The starting design was an 83-residue minibinder that laid two helices against its target, a DUF4365 domain-containing protein from Enterobacteriaceae.

Target sequence: NQTMKKYKKNGATGQAGEYYFAYWMVRNFKWPCRLLDIDVGIDAQVEIFEDEISTGDFFAVQIKSTVENDPDMSIDLSDFMYWQQLESQVILVRILMGDNHSEPVMYWKSFSKEYLDEIVMEMGTTGFQSKKVLFSESDKLTSESKDSWKEAILSDTDKRLIRVARSLLKSLK

Starting binder: SEAQRLFRKLMRVNRKIVRTVQLINMFLDLRAASGDPNPPDINAQIAGNAATLERLLAEHDRVLPAHKAAKIRDAERRAARGQ

The two are predicted to dock like this:
């Protein structure tokens, strides 16, 4: 028997993180979370509910898990450019999985299209192909973060939507 | 809370804006496909939806700062009680 099925260590860490995040979101925010099985730079969609009623808005979520104790990580230019093209608001969730005796710790950052434009422009000017994304205590995902996620979708929606709507009206004149 | 009520109102207004933009684009596509350079029924739909979009943008412009102000008042009340 020359071949054996292997479940790679990095794949298990990533999969565990995705299941933990999905469970946590449903349990704590009461927002449905759908894990995607397409490896295109987005791992999940989270649907936003207000008072148990769907708002019709979604976050596209990229989940990055690690067994290390450092939440900071590098993101490739190609990922930023891909996120830049998506219709949905993008959130990066960074999960420190810990060991068997500690609960995972999650961090998050939202990437508005305006912020992504700035990042991609900066990287084009410097020539760097990756950028280190830093996380602090204030970036921890807790039950108190729910309002901040709602504000992120509102801010992003306002900027893009108002720009598109005004441009359309101008073109009709 | 008032901030939560205004948030829900903003999301509803934004959703209506999205739908109105989609309708305008749909009628523009129909006009392009119609073979009539000036179809009166399609033009009326575009004009009506453009007027709706103007009204929705005005509503958005009114509700957004009210929501921000309500959030600030909530934060100030929490700070005052914590003192």
């Amino acid at each position: 028997n020359q071949t054996m099925k292997k479940y790679k260590k990095n794949g298990a860490t990533g999969q565990a993180g995705e299941y933990y995040f999905a469970y946590w979101m449903v349990r704590n925010f009461k927002w449905p979370c759908r894990l995607l099985d397409i490896d295109v730079g987005i791992d999940a969609q989270v649907e936003i509910f207000e008072d148990e009623i769907s708002t019709g808005d979604f976050f596209a979520v990229q989940i990055k898990s690690t067994v290390e104790n450092d939440p900071d990580m590098s993101i490739d230019l190609s990922d930023f450019m891909y996120w830049q093209q998506l219709e949905s608001q993008v959130i990066l969730v960074r999960i420190l999985m810990g060991d068997n005796h500690s609960e995972p710790v999650m961090y998050w950052k939202s990437f508005s299209k305006e912020y992504l434009d700035e990042i991609v422009m900066e990287m084009g000017t410097t020539g760097f192909q990756s950028k280190k994304v830093l996380f602090s205590e204030s970036d921890k995902l807790t039950s108190e973060s729910k309002d901040s996620w709602k504000e992120a979708i509102l801010s992003d929606t306002d900027k893009r939507l108002i720009r598109v709507a005004r441009s359309l009206l101008k073109s009709l004149k | 809370s008032e901030a939560q009520r205004l948030f829900r109102k903003l999301m509803r207004v934004n959703r209506k804006i999205v739908r109105t933009v989609q309708l305008i684009n749909m009628f523009l596509d129909l006009r392009a496909a119609s073979g009539d350079p000036n179809p009166p029924d399609i033009n009326a739909q575009i004009a009506g939806n453009a007027a709706t979009l103007e009204r929705l943008l005005a509503e958005h412009d009114r509700v957004l700062p009210a929501h921000k102000a309500a959030k600030i008042r909530d934060a100030e009340r929490r700070a005052a009680r914590g003192q």

The binder's first helix ran from the target's acidic loop residues E50, D51 and D57 along a helical surface lined by L154, L161, L168 and L172. Its second helix covered the target's I162, A165 and L169 and formed salt bridges with E151 and R166. All structures and outcomes here were computed rather than measured, so every effect on binding is a prediction.

## Candidate 1

The starting design, as the first lead, received F to L at position 7, R to K at 8, N to P at 14 and K to A at 71. F7 had rested against the target's E50, K150 and L154, while R8, N14 and K71 had polar partners in target D51, D158 and E151, respectively.

Relative to the lead, predicted binding deteriorated sharply, and no reliable pose emerged. Proline within a helix is a natural suspect, though the other replacements may have contributed.

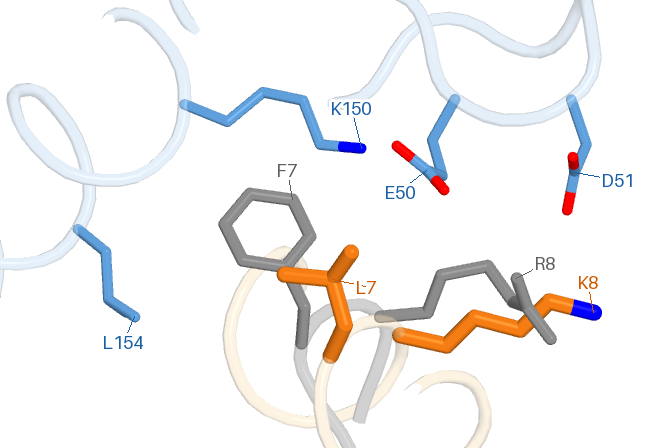
F to L at 7 and R to K at 8, overlaid on the earlier pose near target E50, D51, K150 and L154, with old side chains gray, new ones orange and target residues blue. The close-ups each come from a single predicted structure, whose polar contacts are dashed; the text follows the consensus of the predictions, so the two can differ.

## Candidate 2

V to A at position 21 and L to W at 53 changed two residues that met target A165 and, respectively, L168 and L169. The variant was predicted to be far less able to bind, and its placement was uncertain. Shrinking one side chain while enlarging the other may have spoiled a close fit.

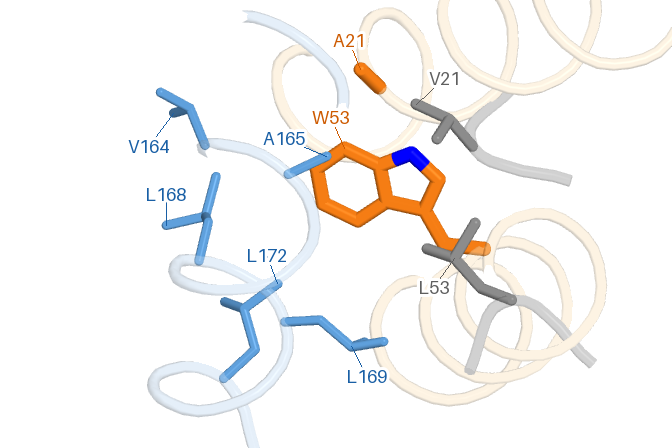
L to W at 53 and V to A at 21, with target A165, L168 and L169.

## Candidate 3

F to N at position 7, L to Y at 28 and L to K at 53 replaced residues touching target L154, L172 and L169, respectively. Carrying these, the modeled complex appeared much less stable than the current lead, with no dependable arrangement. More polar side chains probably suited these oily surfaces poorly.

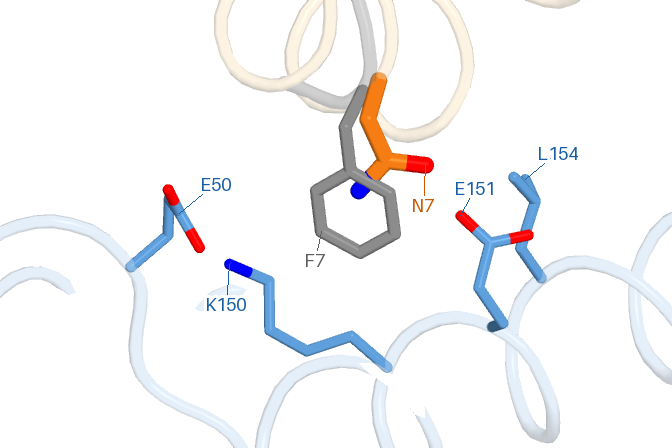
F to N at 7, overlaid on the earlier pose beside target E50, K150 and L154.

## Candidate 4

V to L at position 18 came with K to R at 71. The valine had touched target L161, and the lysine had paired with target E151. Compared with the current lead, predicted binding was about unchanged. Both new residues kept those contacts, consistent with their similar chemistry, and neither was carried forward.

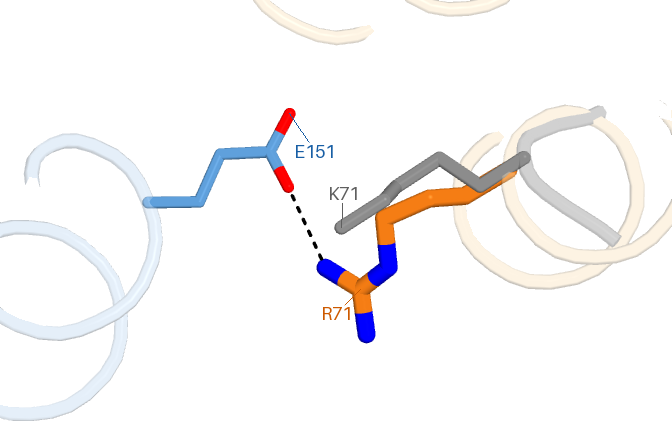
K to R at 71 beside target E151, with the old binder overlaid on the new pose.

## Candidate 5

M to R at position 11 was paired with I to F at 24. M11 had lain against target D57, and I24 against target L168 and L172. The pair was expected to leave the binder better able to bind, and this became the current lead.

R11 formed salt bridges with the target's D57 and D158 and touched its T55 and I153, while F24 kept the same leucine partners. Elsewhere, binder L28 lost target L172, and binder H60 lost target D158. A positive charge between acidic residues is a plausible source of the gain, although neither replacement was tested alone.

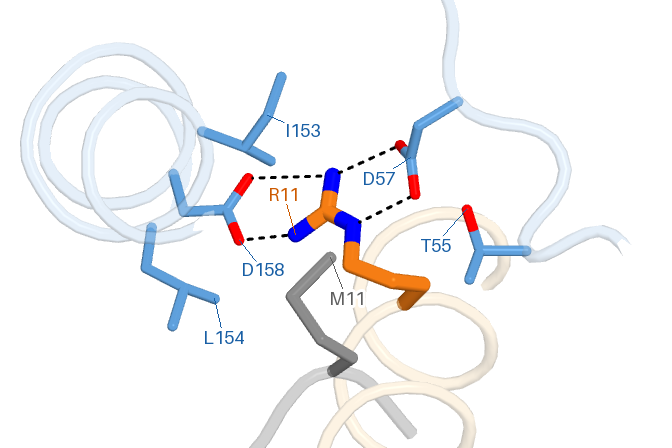
M to R at 11 among target T55, D57, I153 and D158.

## Candidate 6

The replacements were S to K at position 1, F to Y at 7, E to Y at 54 and K to N at 71. S1 had grazed target D51, F7 had sat between the target's loop and helix, and E54 and K71 had paired with target K173 and E151.

With these, the predicted complex looked far less stable than the current lead and had no trustworthy pose. Removing salt bridges or burying a hydroxyl at position 7 could have been responsible.

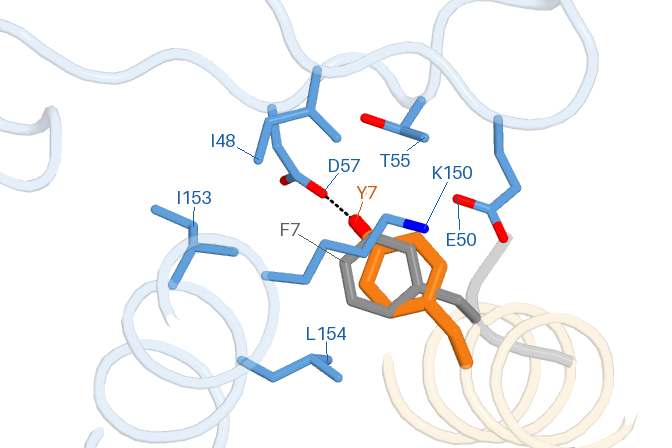
F to Y at 7, with target I48, E50, T55, K150 and L154.

## Candidate 7

This candidate combined Q to P at position 4, I to E at 17 and E to W at 54. Q4 had touched target E50 and D51, I17 target L161, and E54 target L169 and K173. Against the current lead, computed binding fell steeply.

The new residues kept their packing partners, but the bridge to target K173 disappeared, as did those from binder R8 to target D51 and binder R11 to target D158. Proline may have disturbed the start of the first helix.

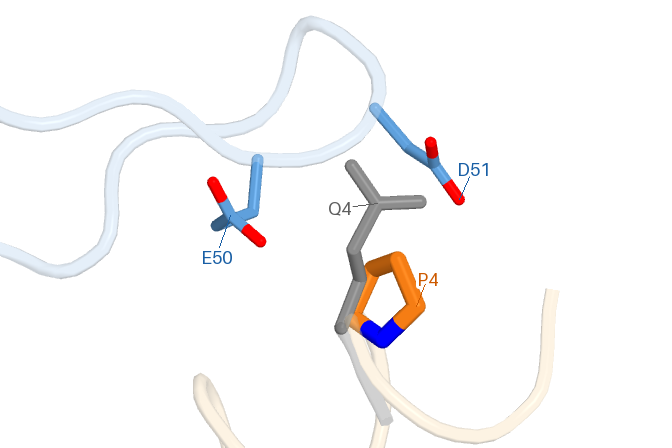
Q to P at 4 beside target E50 and D51.

## Candidate 8

H to R at position 67 replaced a residue that only brushed target L154. The variant was predicted to bind better and became the current lead.

R67 settled against that leucine and formed a salt bridge with target E151. Its longer, charged side chain apparently gained enough to outweigh sitting near the target's similarly charged K150.

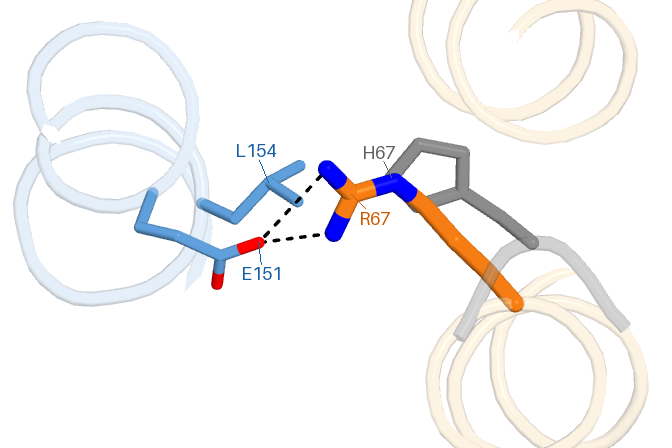
H to R at 67 beside target E151 and L154.

## Candidate 9

I to E at position 17, V to A at 18, E to R at 54 and L to K at 64 came together. I17 and V18 had touched target L161, E54 had touched target L169, and L64 had no regular partner. Carrying all four, the modeled complex appeared more stable, making this the current lead.

K64 bridged to target D158, which binder R11 and N14 released, and R11 gained a hydrogen bond to target T157. A18 and R54 kept their leucine partners, while E17 only skimmed the surface. The new charge pair may have helped, but its share cannot be separated out.

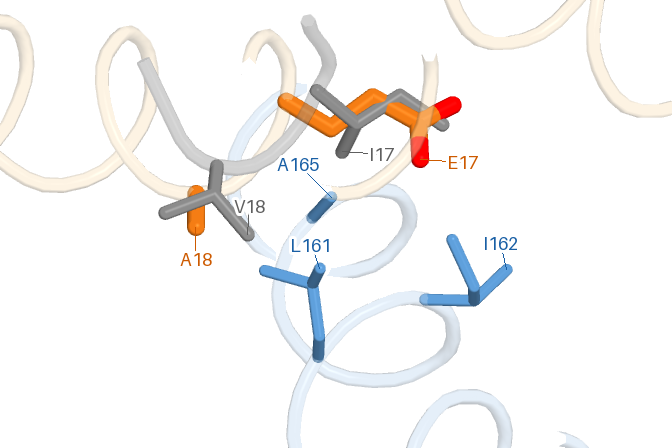
I to E at 17 and V to A at 18, with target L161, I162 and A165.

## Candidate 10

R to K at position 11 accompanied E to D at 17. R11 had engaged target D57, I153 and T157, whereas E17 hardly reached target L161 and I162. Relative to the current lead, predicted binding worsened greatly, leaving no credible pose.

Both charges were preserved, so shape probably mattered. Lysine lacks arginine's broad hydrogen-bonding group, and aspartate favors helices less than glutamate does.

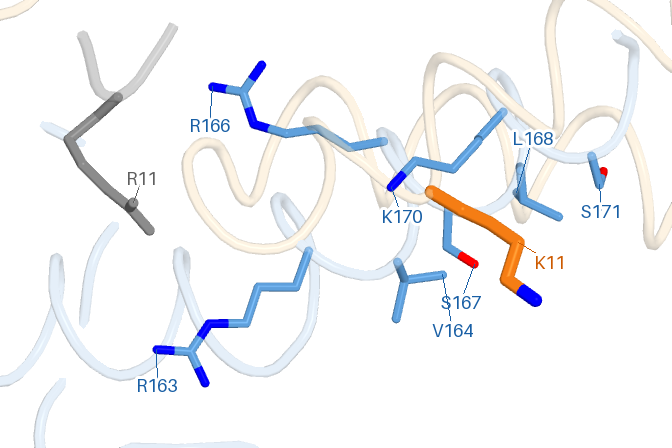
R to K at 11, overlaid on the earlier pose, with target residues including R163, S167 and K170.

## Candidate 11

F to I at position 24 restored the original residue, alongside F to Y at 27 and D to E at 41. Only F24 had consistently met the target, at L168 and L172. This variant was expected to be better able to bind, and it became the current lead.

I24 held the same leucines and binder L28 regained target L172, while binder V21 lost target L161. Y27 and E41 made no lasting contact. The smaller isoleucine may have made room for L28, but the contacts explain little here.

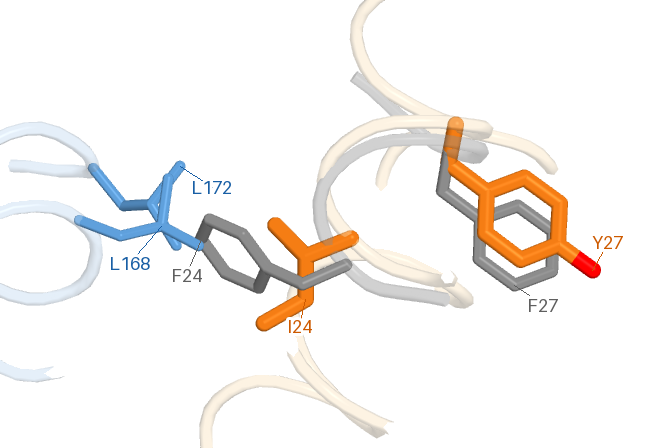
F to I at 24 and F to Y at 27, with target L168 and L172.

## Candidate 12

L to V at position 28 and I to F at 46 changed residues touching target L172, while L to V at 57 changed one touching target I162, A165 and R166. The resulting complex appeared, in prediction, far less stable than the current lead.

F46 still reached target L172, but V28 did not. V57 met target R166 and L169, giving up I162 and A165. Valine was probably too short to fill the spaces that leucine had occupied.

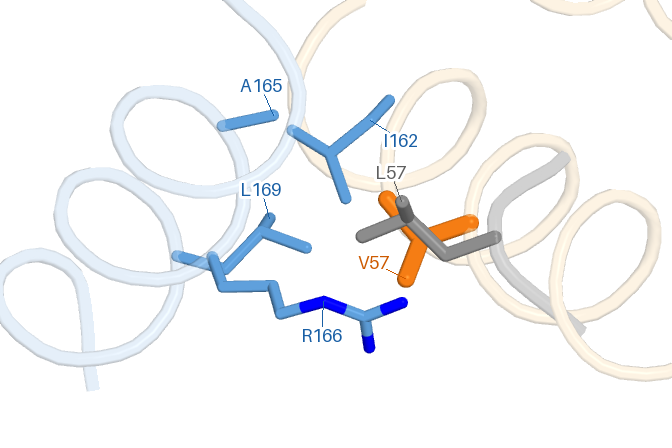
L to V at 57 among target I162, A165, R166 and L169.

## Candidate 13

The replacements were F to Y at position 7, N to D at 14, A to E at 18 and R to V at 67. The old residues' target partners included L154, T157, L161 and E151, respectively. Compared with the current lead, modeled binding dropped severely, and the binder could not be placed reliably. Adding acids and removing an arginine likely worked against this acidic part of the target.

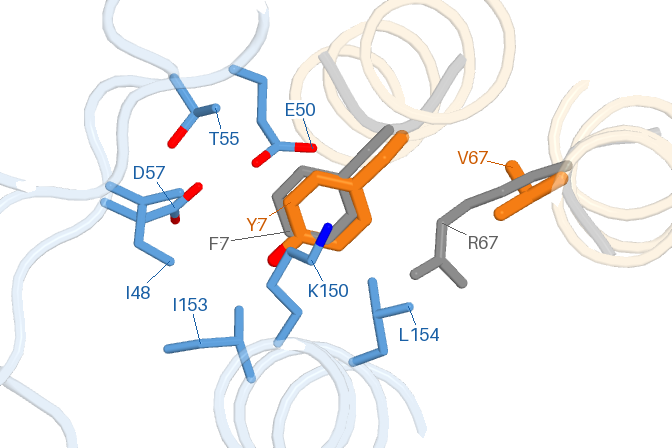
F to Y at 7 and R to V at 67, overlaid on the earlier pose near target E50, K150 and L154.

## Candidate 14

F to W at position 7 came with D to E at 74. F7 had nestled among target I48, E50, T55, K150 and L154, while D74 had no consistent partner. The variant was predicted to be less able to bind than the current lead.

W7 lost target I48 and picked up target I153, and E74 stayed unengaged. The larger ring may have fitted the site less well.

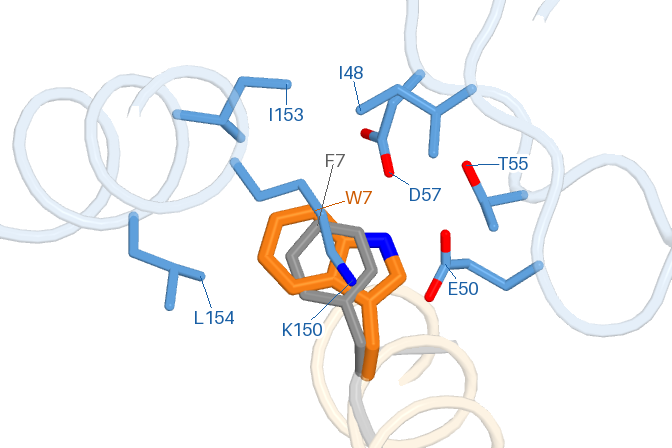
F to W at 7 among target I48, E50, T55, K150, I153 and L154.

## Candidate 15

This candidate had L to N at position 10, R to Q at 11 and L to I at 53. L10 had covered target L154, R11 had bridged to target D57, and L53 had met target A165 and L169. Carrying these, the computed complex appeared much less stable than the current lead, with no convincing pose. Losing both an oily side chain and a positive charge could explain it.

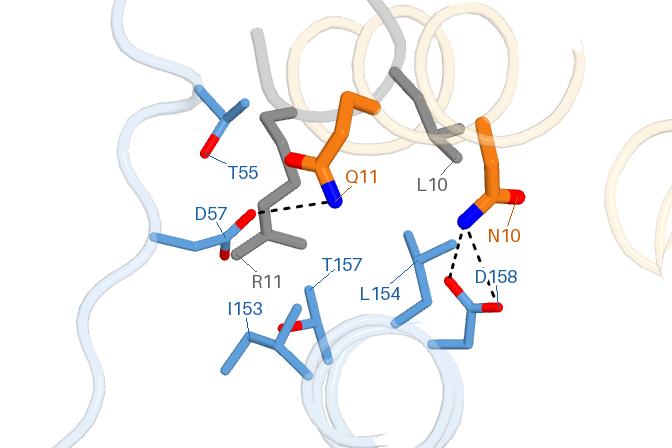
R to Q at 11 and L to N at 10, with target D57, I153, L154 and T157.

## Candidate 16

R to Y at position 8 joined R to Y at 11. These arginines had formed salt bridges with target D51 and D57, respectively. Relative to the current lead, predicted binding declined drastically, and the docking was uncertain. Neutral tyrosines presumably could not stand in for positive charges beside the acidic loop.

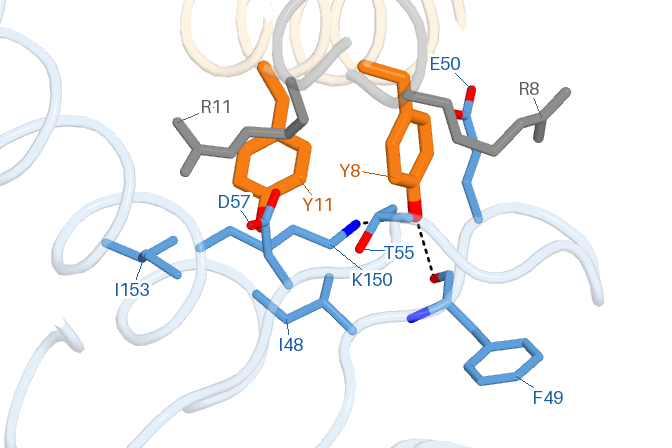
R to Y at 8 and 11, with target E50, T55, D57 and I153.

## Candidate 17

H to R at position 60 replaced a residue resting on target I162. The change was expected to leave the binder far less able to bind than the current lead.

R60 kept that contact and even bridged to target D158, but binder Q4 and R8 lost some contacts with the target's loop. The local contacts do not explain the result. Crowding near binder K64, already paired with target D158, may have shifted the binder.

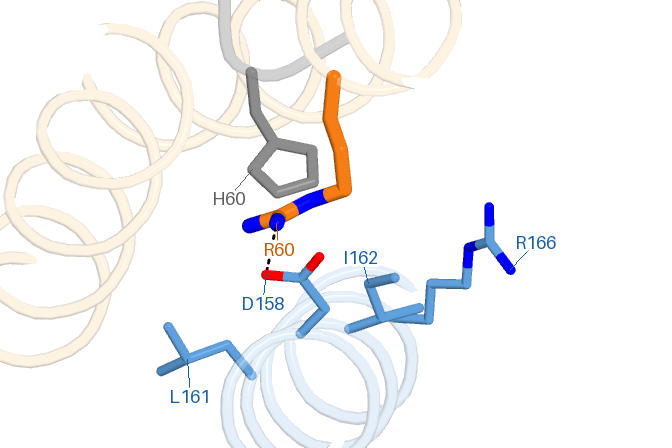
H to R at 60 among target D158, L161, I162 and R166.

## The resulting design

Candidate 11 was the best overall, with a confidently modeled interface and far better predicted binding than the start. It carried M to R at position 11, I to E at 17, V to A at 18, F to Y at 27, D to E at 41, E to R at 54, L to K at 64 and H to R at 67.

Final binder: SEAQRLFRKLRRVNRKEARTVQLINMYLDLRAASGDPNPPEINAQIAGNAATLRRLLAEHDRVKPARKAAKIRDAERRAARGQ

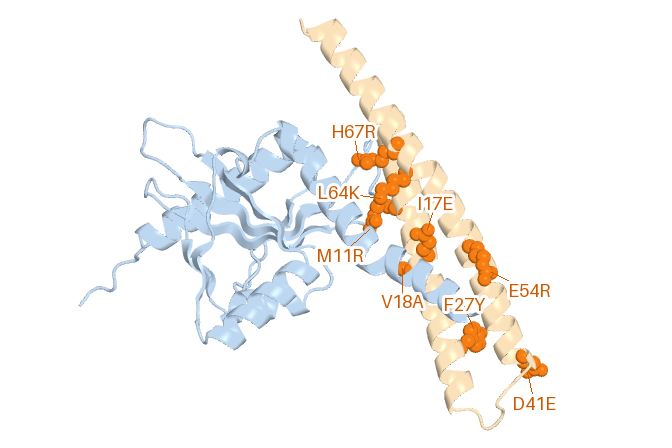
The final complex, with the target pale blue, the binder pale orange and side chains that differ from the start as orange spheres.

The predictions favored well-placed positive charges facing the target's acids: binder R8 at target D51, R11 at D57, K64 at D158, and R67 and K71 at E151. Only R67's benefit was isolated. They also favored closely fitting hydrophobic side chains, with binder F7 and L10 around target L154, and binder V21, I24, L28, I46, L53 and L57 along the target's helix from I162 to L172. Binder positions 17, 18 and 54 were more accommodating.

The predictions disfavored candidates that put proline in the first helix, replaced F7, R11 or L53, or shortened L28 and L57, although all of that evidence came from combined replacements. They also argued against arginine at position 60, where a new salt bridge came with much weaker predicted binding.